# Side-chain changes in a minibinder for an AMP-binding enzyme domain

The target was an AMP-binding enzyme C-terminal domain-containing protein from Pseudomonadota.

Target sequence: MELNDDGSISFVGHADDVITTSGYRVGPFDVESALIEHPAVIEAAVIGKPDPERTELIKAFVVLHAGFQGDDILAEALRQHVRKRLSAHAYPREIAFVRELPKTPSGKIQRFLLRRQEVAQAQPG

Starting binder: MSILDALRRNDYDEFIRLVRERIYRPPPEVSEREMRILKLSLIIARLYLMYIDDEYYDEEYYRRIERYLRRAIRRLYRYIRRQ

Predicted starting complex, target first:
């Protein structure tokens, strides 16, 4: 991992966290770091959602600052920002605007709950 | 307790709580630059806490992350004092 004084970070992290999408490996923290660069974004959690075509697709759950609306225009702006900042393979194909992220009592984000919700919704019945 | 005090005490759970409070309800004087530093510091602290108790733990790697976090917050503190 490279940490820069200007606030940019490269997360060459644990293999356990890596999202595999269309044969590419993407770090969820790299995507989150790119997303929070946008003035509208307070916080983000990024997961790999199972996908029959891509193995996983990147889904971001985004909390917005007051005064911003979570609409398709903003979602596309965020996708393009991440695409330019990282790569064409690393942008979140799905973005959900949420009021809050699931947290433990100590404040840790529970990405596994988000992933479990997405897996359950993807399976009929 | 202040954000800097939480770091001095190695209380990363309290640090995260205080940083979130400032991000979610920012005072009017908080600049975009301060917001970016706080938001990035939150991600770094989350990364640090997520992996320090893991069986797969690279002490050298996570000491670098901790050092960067402390530098970022000290820089932020100096920036705030200039405002």
């Amino acid at each position: 991992m490279e940490l820069n004084d200007d606030g940019s970070i490269s997360f060459v992290g644990h293999a356990d966290d890596v999202i595999t999408t269309s044969g590419y490996r993407v770090g969820p923290f790299d995507v989150e770091s790119a997303l929070i660069e946008h003035p509208a974004v307070i916080e983000a959690a990024v997961i790999g959602k199972p996908d029959p075509e891509r193995t996983e697709l990147i889904k971001a759950f985004v909390v917005l600052h007051a005064g911003f609306q979570g609409d398709d225009i903003l979602a596309e702006a965020l996708r393009q920002h991440v695409r330019k900042r990282l790569s064409a393979h690393a942008y979140p194909r799905e973005i959900a605007f949420v009021r809050e992220l699931p947290k433990t009592p100590s404040g840790k984000i529970q990405r596994f709950l988000l992933r479990r919700q997405e897996v359950a919704q993807a399976q009929p019945g | 307790m202040s954000i800097l005090d939480a770091l001095r005490r190695n209380d990363y759970d309290e640090f995260i709580r205080l940083v979130r409070e400032r991000i979610y309800r920012p005072p009017p004087e908080v600049s975009e630059r301060e917001m970016r530093i706080l938001k990035l510091s939150l991600i770094i602290a989350r990364l640090y806490l997520m992996y320090i108790d893991d069986e797969y733990y690279d002490e050298e790697y996570y000491r670098r992350i901790e050092r960067y976090l402390r530098r970022a917050i000290r820089r932020l503190y100096r920036y705030i004092r200039r405002q």

All structures here were predicted, and every verdict on binding was computed from their interfaces rather than measured.

## Where binder helices 2 and 3 met the target

The first candidate, I23L/K39M, scored far below the starting binder. In helix 2, Ile23 had rested against target Ile42. In helix 3, Lys39 had hydrogen-bonded to the backbone of target Ile36 and Val41, which a methionine side chain cannot do in the same way. That loss was a plausible cause, but the candidate could not be placed reliably on the target, and neither change was tested alone.

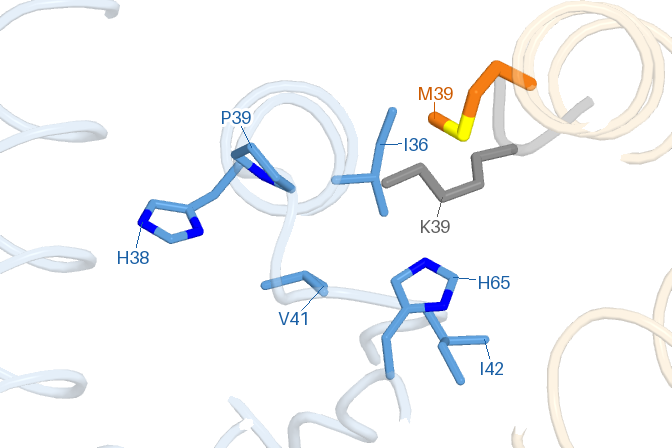
K39M is overlaid on the earlier pose, with the old side chain gray, the new one orange and target residues, including Ile36 and Val41, blue. These views use one predicted model apiece and draw its polar contacts as dashes; the text goes by what most predictions agree on, which may be fewer bonds.

I23T/K39Y was predicted to weaken binding greatly, and again no dependable pose emerged. Threonine offered target Ile42 less nonpolar surface, while tyrosine replaced a flexible amine-bearing chain with a rigid ring. Either could have mattered. The starting binder remained the working design.

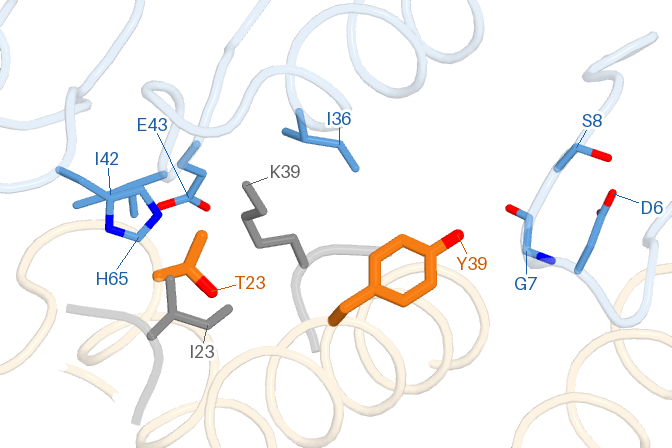
I23T/K39Y is overlaid on the earlier pose near target Ile36, Ile42 and Glu43.

I43L scored above the starting binder and became the working design. In helix 3, Ile43 had touched target Phe11, Phe29, Glu32, Ser33 and Ile36. Leucine kept the contacts with Phe29, Ser33 and Ile36, while new hydrogen bonds joined binder Lys39 to the backbone of target His38 and binder Asp54 to target His14. Moving the side chain's branch point outward may have let the helix settle more favorably.

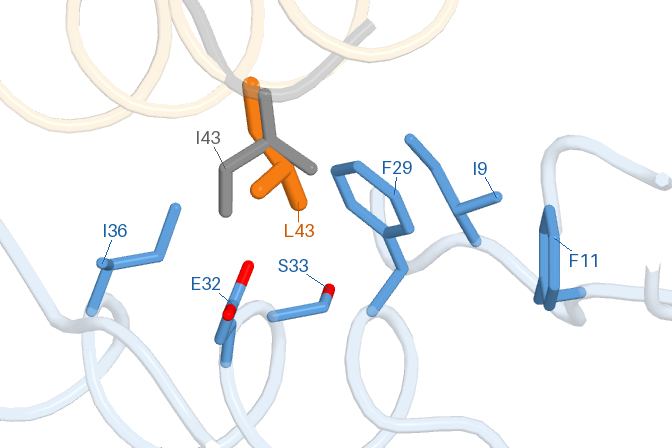
I43L is shown with target Phe11, Phe29, Ser33 and Ile36.

R20F was predicted to be very harmful. From helix 2, Arg20 had formed a salt bridge with target Glu43 and a hydrogen bond to the backbone of Gly107, despite lying near the positive Lys103. Phenylalanine could make neither bond and only grazed Lys103 and Gly107. The binder shifted, and its Tyr24 and Lys39 lost packing contacts, suggesting that the arginine helped position both helices.

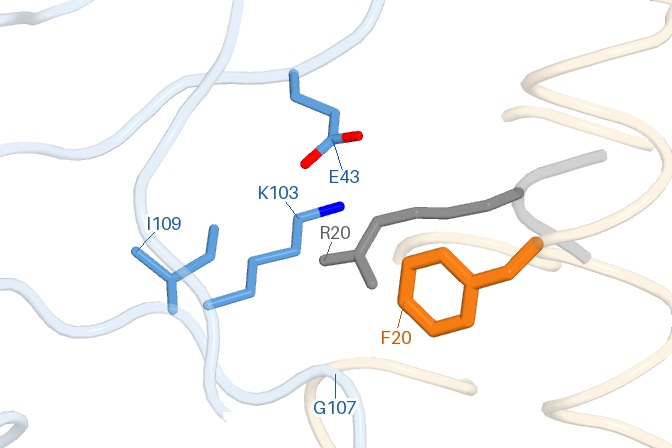
R20F is shown beside target Glu43, Lys103 and Gly107.

The pair R20H/Y51F scored far below the working design. Histidine, shorter than arginine and mostly uncharged, found no lasting partner. Neither did Phe51 in helix 3, where tyrosine had packed against target His14 and hydrogen-bonded to its backbone. The pose moved as well. Losing Arg20 might have been enough, given the previous candidate, so the effect of Y51F remained unknown.

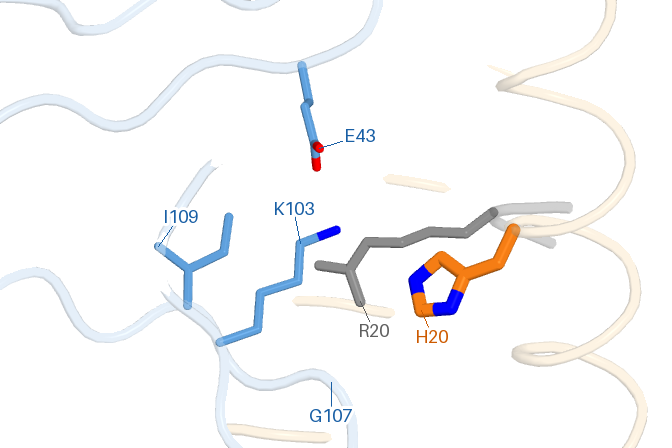
R20H appears with target Glu43, Lys103, Gly107 and Ile109.

## Along helix 3

With I44M, predicted binding weakened sharply. Binder Ile44 had lain against target Ile9, whereas the methionine candidate had no trustworthy pose. A compact, branched side chain may have supported the interface or the binder's own fold, but the contacts did not explain so large a loss.

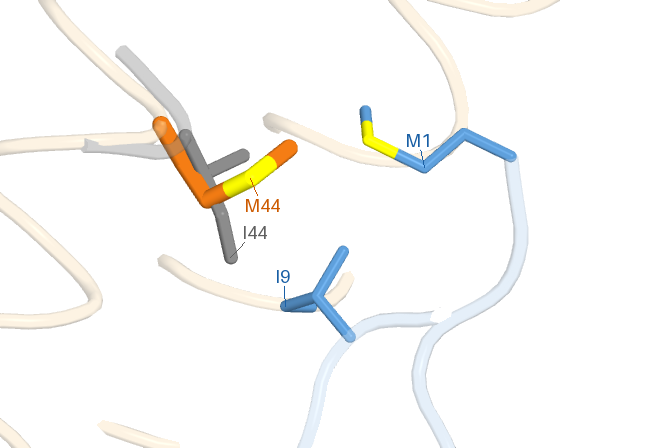
I44M is shown near target Met1 and Ile9.

M50E was predicted to strengthen binding and joined I43L in the working design. Met50 had touched target Asp17 and Phe29. Glutamate preserved the Phe29 contact and added a salt bridge to target Arg111, an attraction that apparently outweighed the nearby negative charge of Asp17.

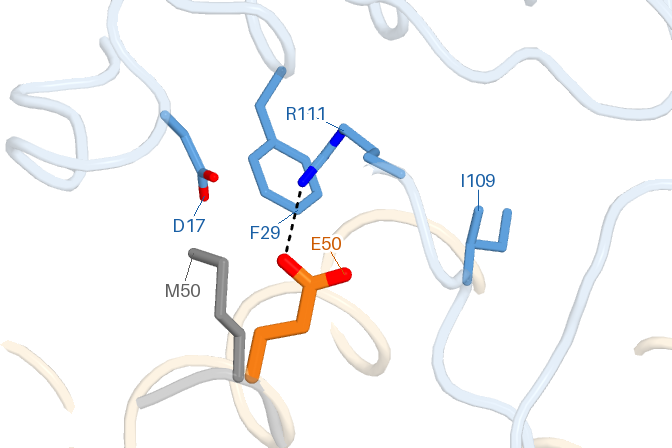
M50E is shown among target Asp17, Phe29, Ile109 and Arg111.

L42Y scored far below this new working design. Leu42 had packed against target Glu43, and tyrosine did so too while adding a hydrogen bond. Elsewhere, however, binder Arg20 lost its contacts with target Lys103 and Gly107, and binder Asp13 left target Ser106. The larger ring probably disturbed the seating of helix 2, costing more than its new bond supplied.

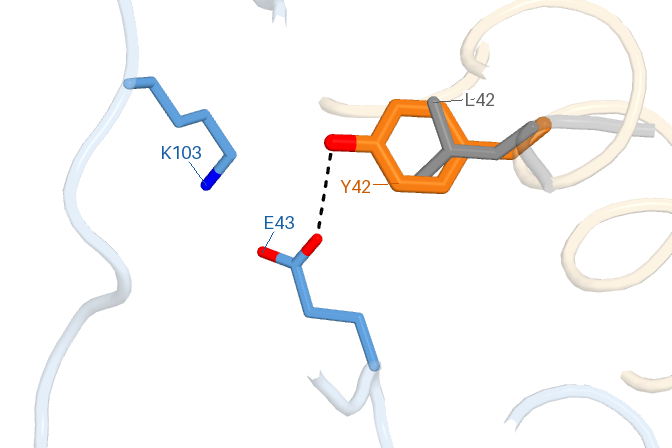
L42Y appears beside target Glu43 and Lys103.

L40R was predicted to be harmless but offered no gain, so it was not kept. Leu40 had only brushed target Ser33 and Ile36, while arginine reached the backbone of target Gly7 with a hydrogen bond. The position seemed peripheral enough to accept very different chemistry.

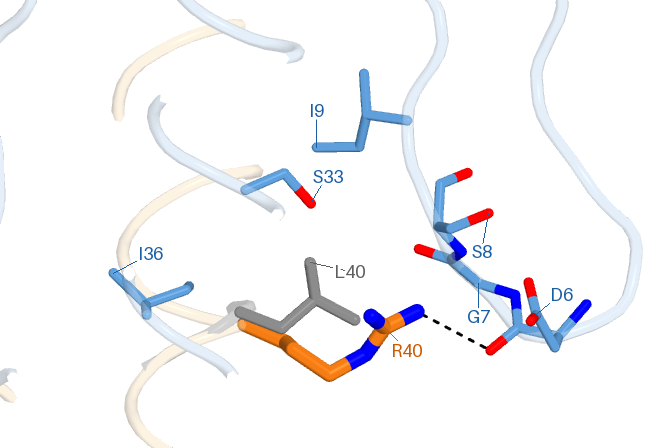
L40R is shown with target Gly7, Ser33 and Ile36.

## Helix 4 and the wider interface

Y68D scored about level with the working design and was set aside. In helix 4, Tyr68 had no persistent target contact. Aspartate, in a shifted pose, met target Phe29 but also approached the like-charged Asp30. Binder Arg46 gained a salt bridge to target Glu43, while binder Leu47, Glu50 and Tyr51 lost packing contacts, so gains and losses may have cancelled.

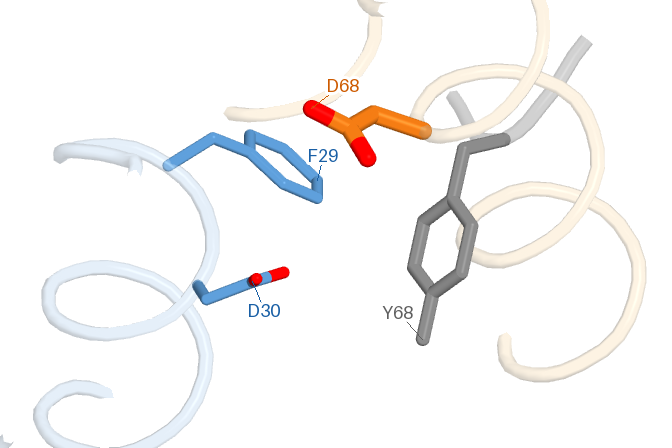
Y68D is shown near target Phe29 and Asp30, with the old binder overlaid on the new pose.

The change I65E was predicted to be harmful. Ile65, also in helix 4, had leaned on target Met1, and glutamate held no steady contact in its place. The cost could have come from losing that nonpolar contact or from introducing a charge where the binder's helices packed together.

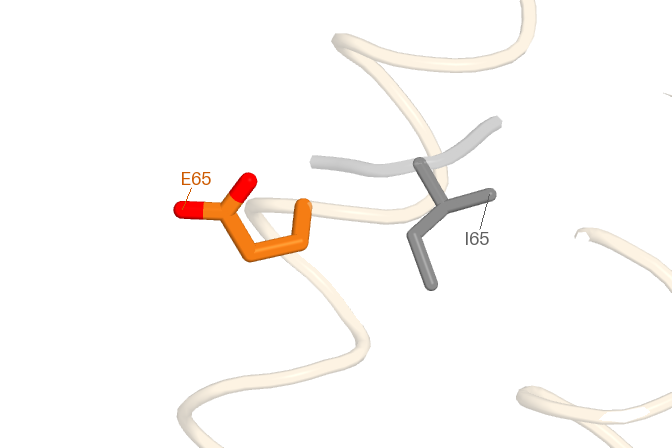
I65E is shown with the old binder overlaid on the new pose and no target residue close enough to draw.

Back in helix 3, L47N left predicted binding essentially unchanged and was not adopted. Leucine had touched target Phe11 and Phe29. After a shift in pose, asparagine retained only Phe29, and binder Arg46 gained bonds to target Glu43 and the Ala44 backbone. Packing against Phe11 from this position therefore appeared dispensable.

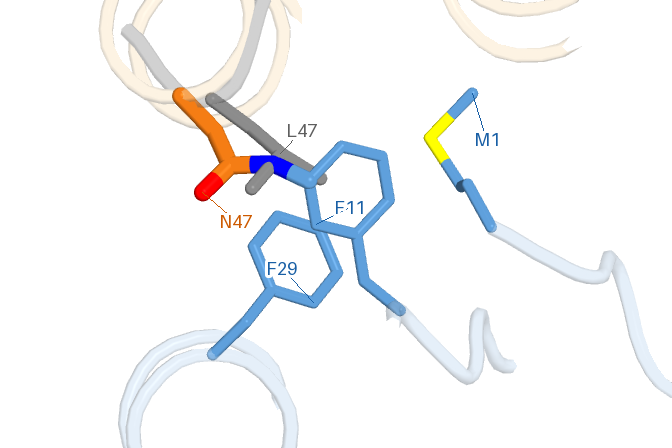
L47N is shown with target Met1, Phe11 and Phe29.

D13T/Y68A was predicted to be helpful, and both changes were carried forward. In helix 2, Thr13 kept aspartate's contact with target Ser106 and added a hydrogen bond to its backbone. Ala68 lightly touched target Phe29 and Asp30, where tyrosine had held no stable contact. As the pose shifted, binder Glu60 formed a salt bridge with target Arg25, and binder Glu50 left target Asp17 and Arg111 and hydrogen-bonded to His14. The smaller alanine may have allowed helix 4 to approach, but neither change could be credited separately.

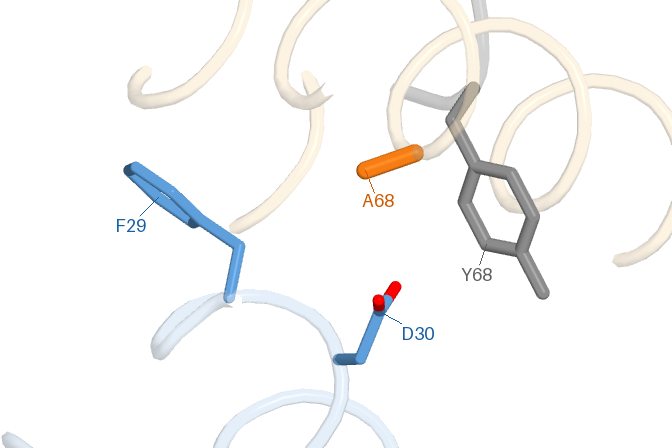
Y68A is shown near target Phe29 and Asp30, with the old binder overlaid on the new pose.

## The binder's loop and the region around target Glu43

Y57K scored below the updated working design. Neither side chain made a consistent target contact from this loop between helices 3 and 4. The pose nevertheless moved, breaking the hydrogen bonds from binder Thr13 to target Ser106 and from binder Glu50 to target His14, although Glu50 regained its bridge to target Arg111. The effect seemed indirect, perhaps acting through the loop's shape.

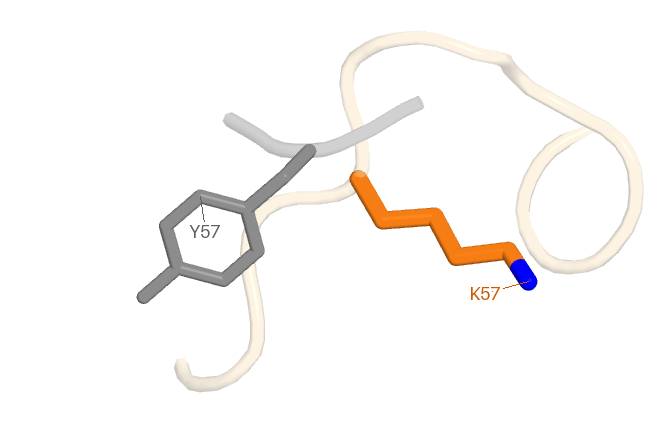
Y57K is shown with the old binder overlaid on the new pose and no target residue within drawing range.

L42Y, now made in the design carrying D13T/Y68A, was predicted to weaken binding severely. Tyrosine again hydrogen-bonded to target Glu43. This time the binder shifted, its Arg20 lost the salt bridge to that glutamate, and its Thr13 separated from target Ser106. In both backgrounds, then, the ring appeared to interfere with the contacts of helix 2.

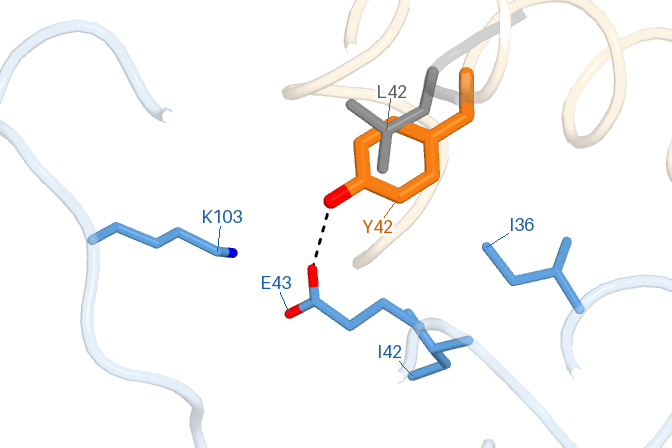
L42Y is shown among target Ile36, Ile42, Glu43 and Lys103.

The candidate R20F/D54N scored far below the working design and yielded no reliable pose. Asp54, in the binder's loop, had no regular target partner by this stage, whereas Arg20 still bonded to target Glu43 and Gly107. The earlier result for R20F alone made the missing arginine the likelier cause, without excluding a contribution from D54N.

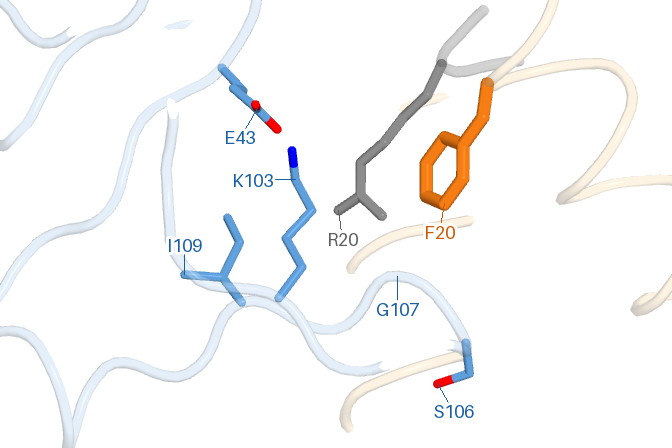
R20F is shown with target Glu43, Lys103, Ser106 and Gly107.

For L42Y/Y57K, the prediction was a large loss of binding. Tyr42 bonded to target Glu43 as before, while the shifted binder again lost the Arg20 salt bridge and the Thr13 contacts. Lys57 also came near the positive target Lys108, where Tyr57 had made no steady contact. Each change had scored below this working design alone, and combining them rescued neither.

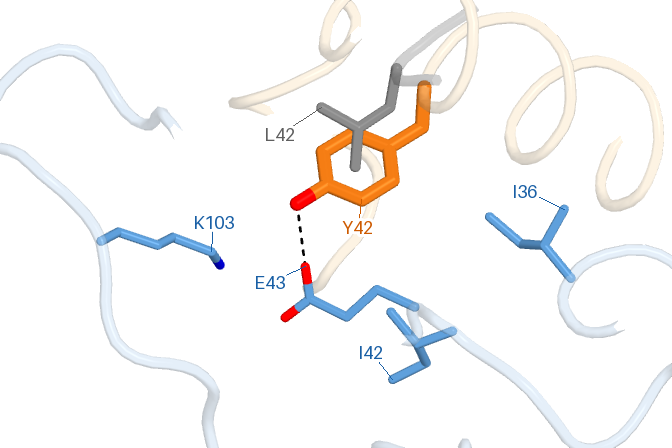
L42Y from the paired change appears with target Ile36, Ile42, Glu43 and Lys103.

## The interface as a whole

The best design carried D13T/I43L/M50E/Y68A. It scored far above the starting binder, and its interface was predicted with confidence.

Final binder: MSILDALRRNDYTEFIRLVRERIYRPPPEVSEREMRILKLSLLIARLYLEYIDDEYYDEEYYRRIERALRRAIRRLYRYIRRQ

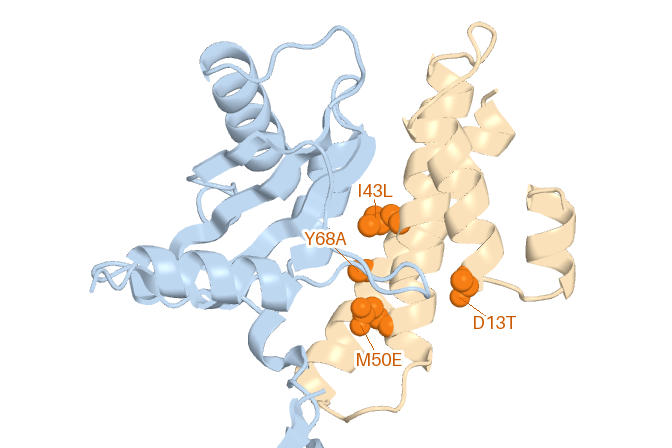
The final complex is shown with the target pale blue, the binder pale orange and the side chains that differ from the start as orange spheres.

The predictions favored a binder with arginine at position 20, reaching both target Glu43 and the Gly107 backbone. Nearby, binder Ile23 and Tyr24 covered target Ile42, and Lys39 donated hydrogen bonds to the target backbone, although positions 23 and 39 were only changed together and position 24 was never varied. Against target Phe29, Ser33 and Ile36, leucine was preferred to isoleucine at binder position 43, beside the untested salt bridge from binder Arg46 to target Glu32. Glutamate was favored over methionine at position 50, where it combined packing with polar bonding, and Thr13 with a small Ala68 was favored as a pair.

The predictions argued against replacing Arg20 with phenylalanine or histidine, enlarging Leu42 to tyrosine, exchanging Ile44 for methionine, or placing lysine at 57 or glutamate at 65. Binder positions 40 and 47 accepted polar side chains without benefit. Overall, the modelled interface favored new bonds that left the helix 2 contacts around target Glu43 and Gly107 intact.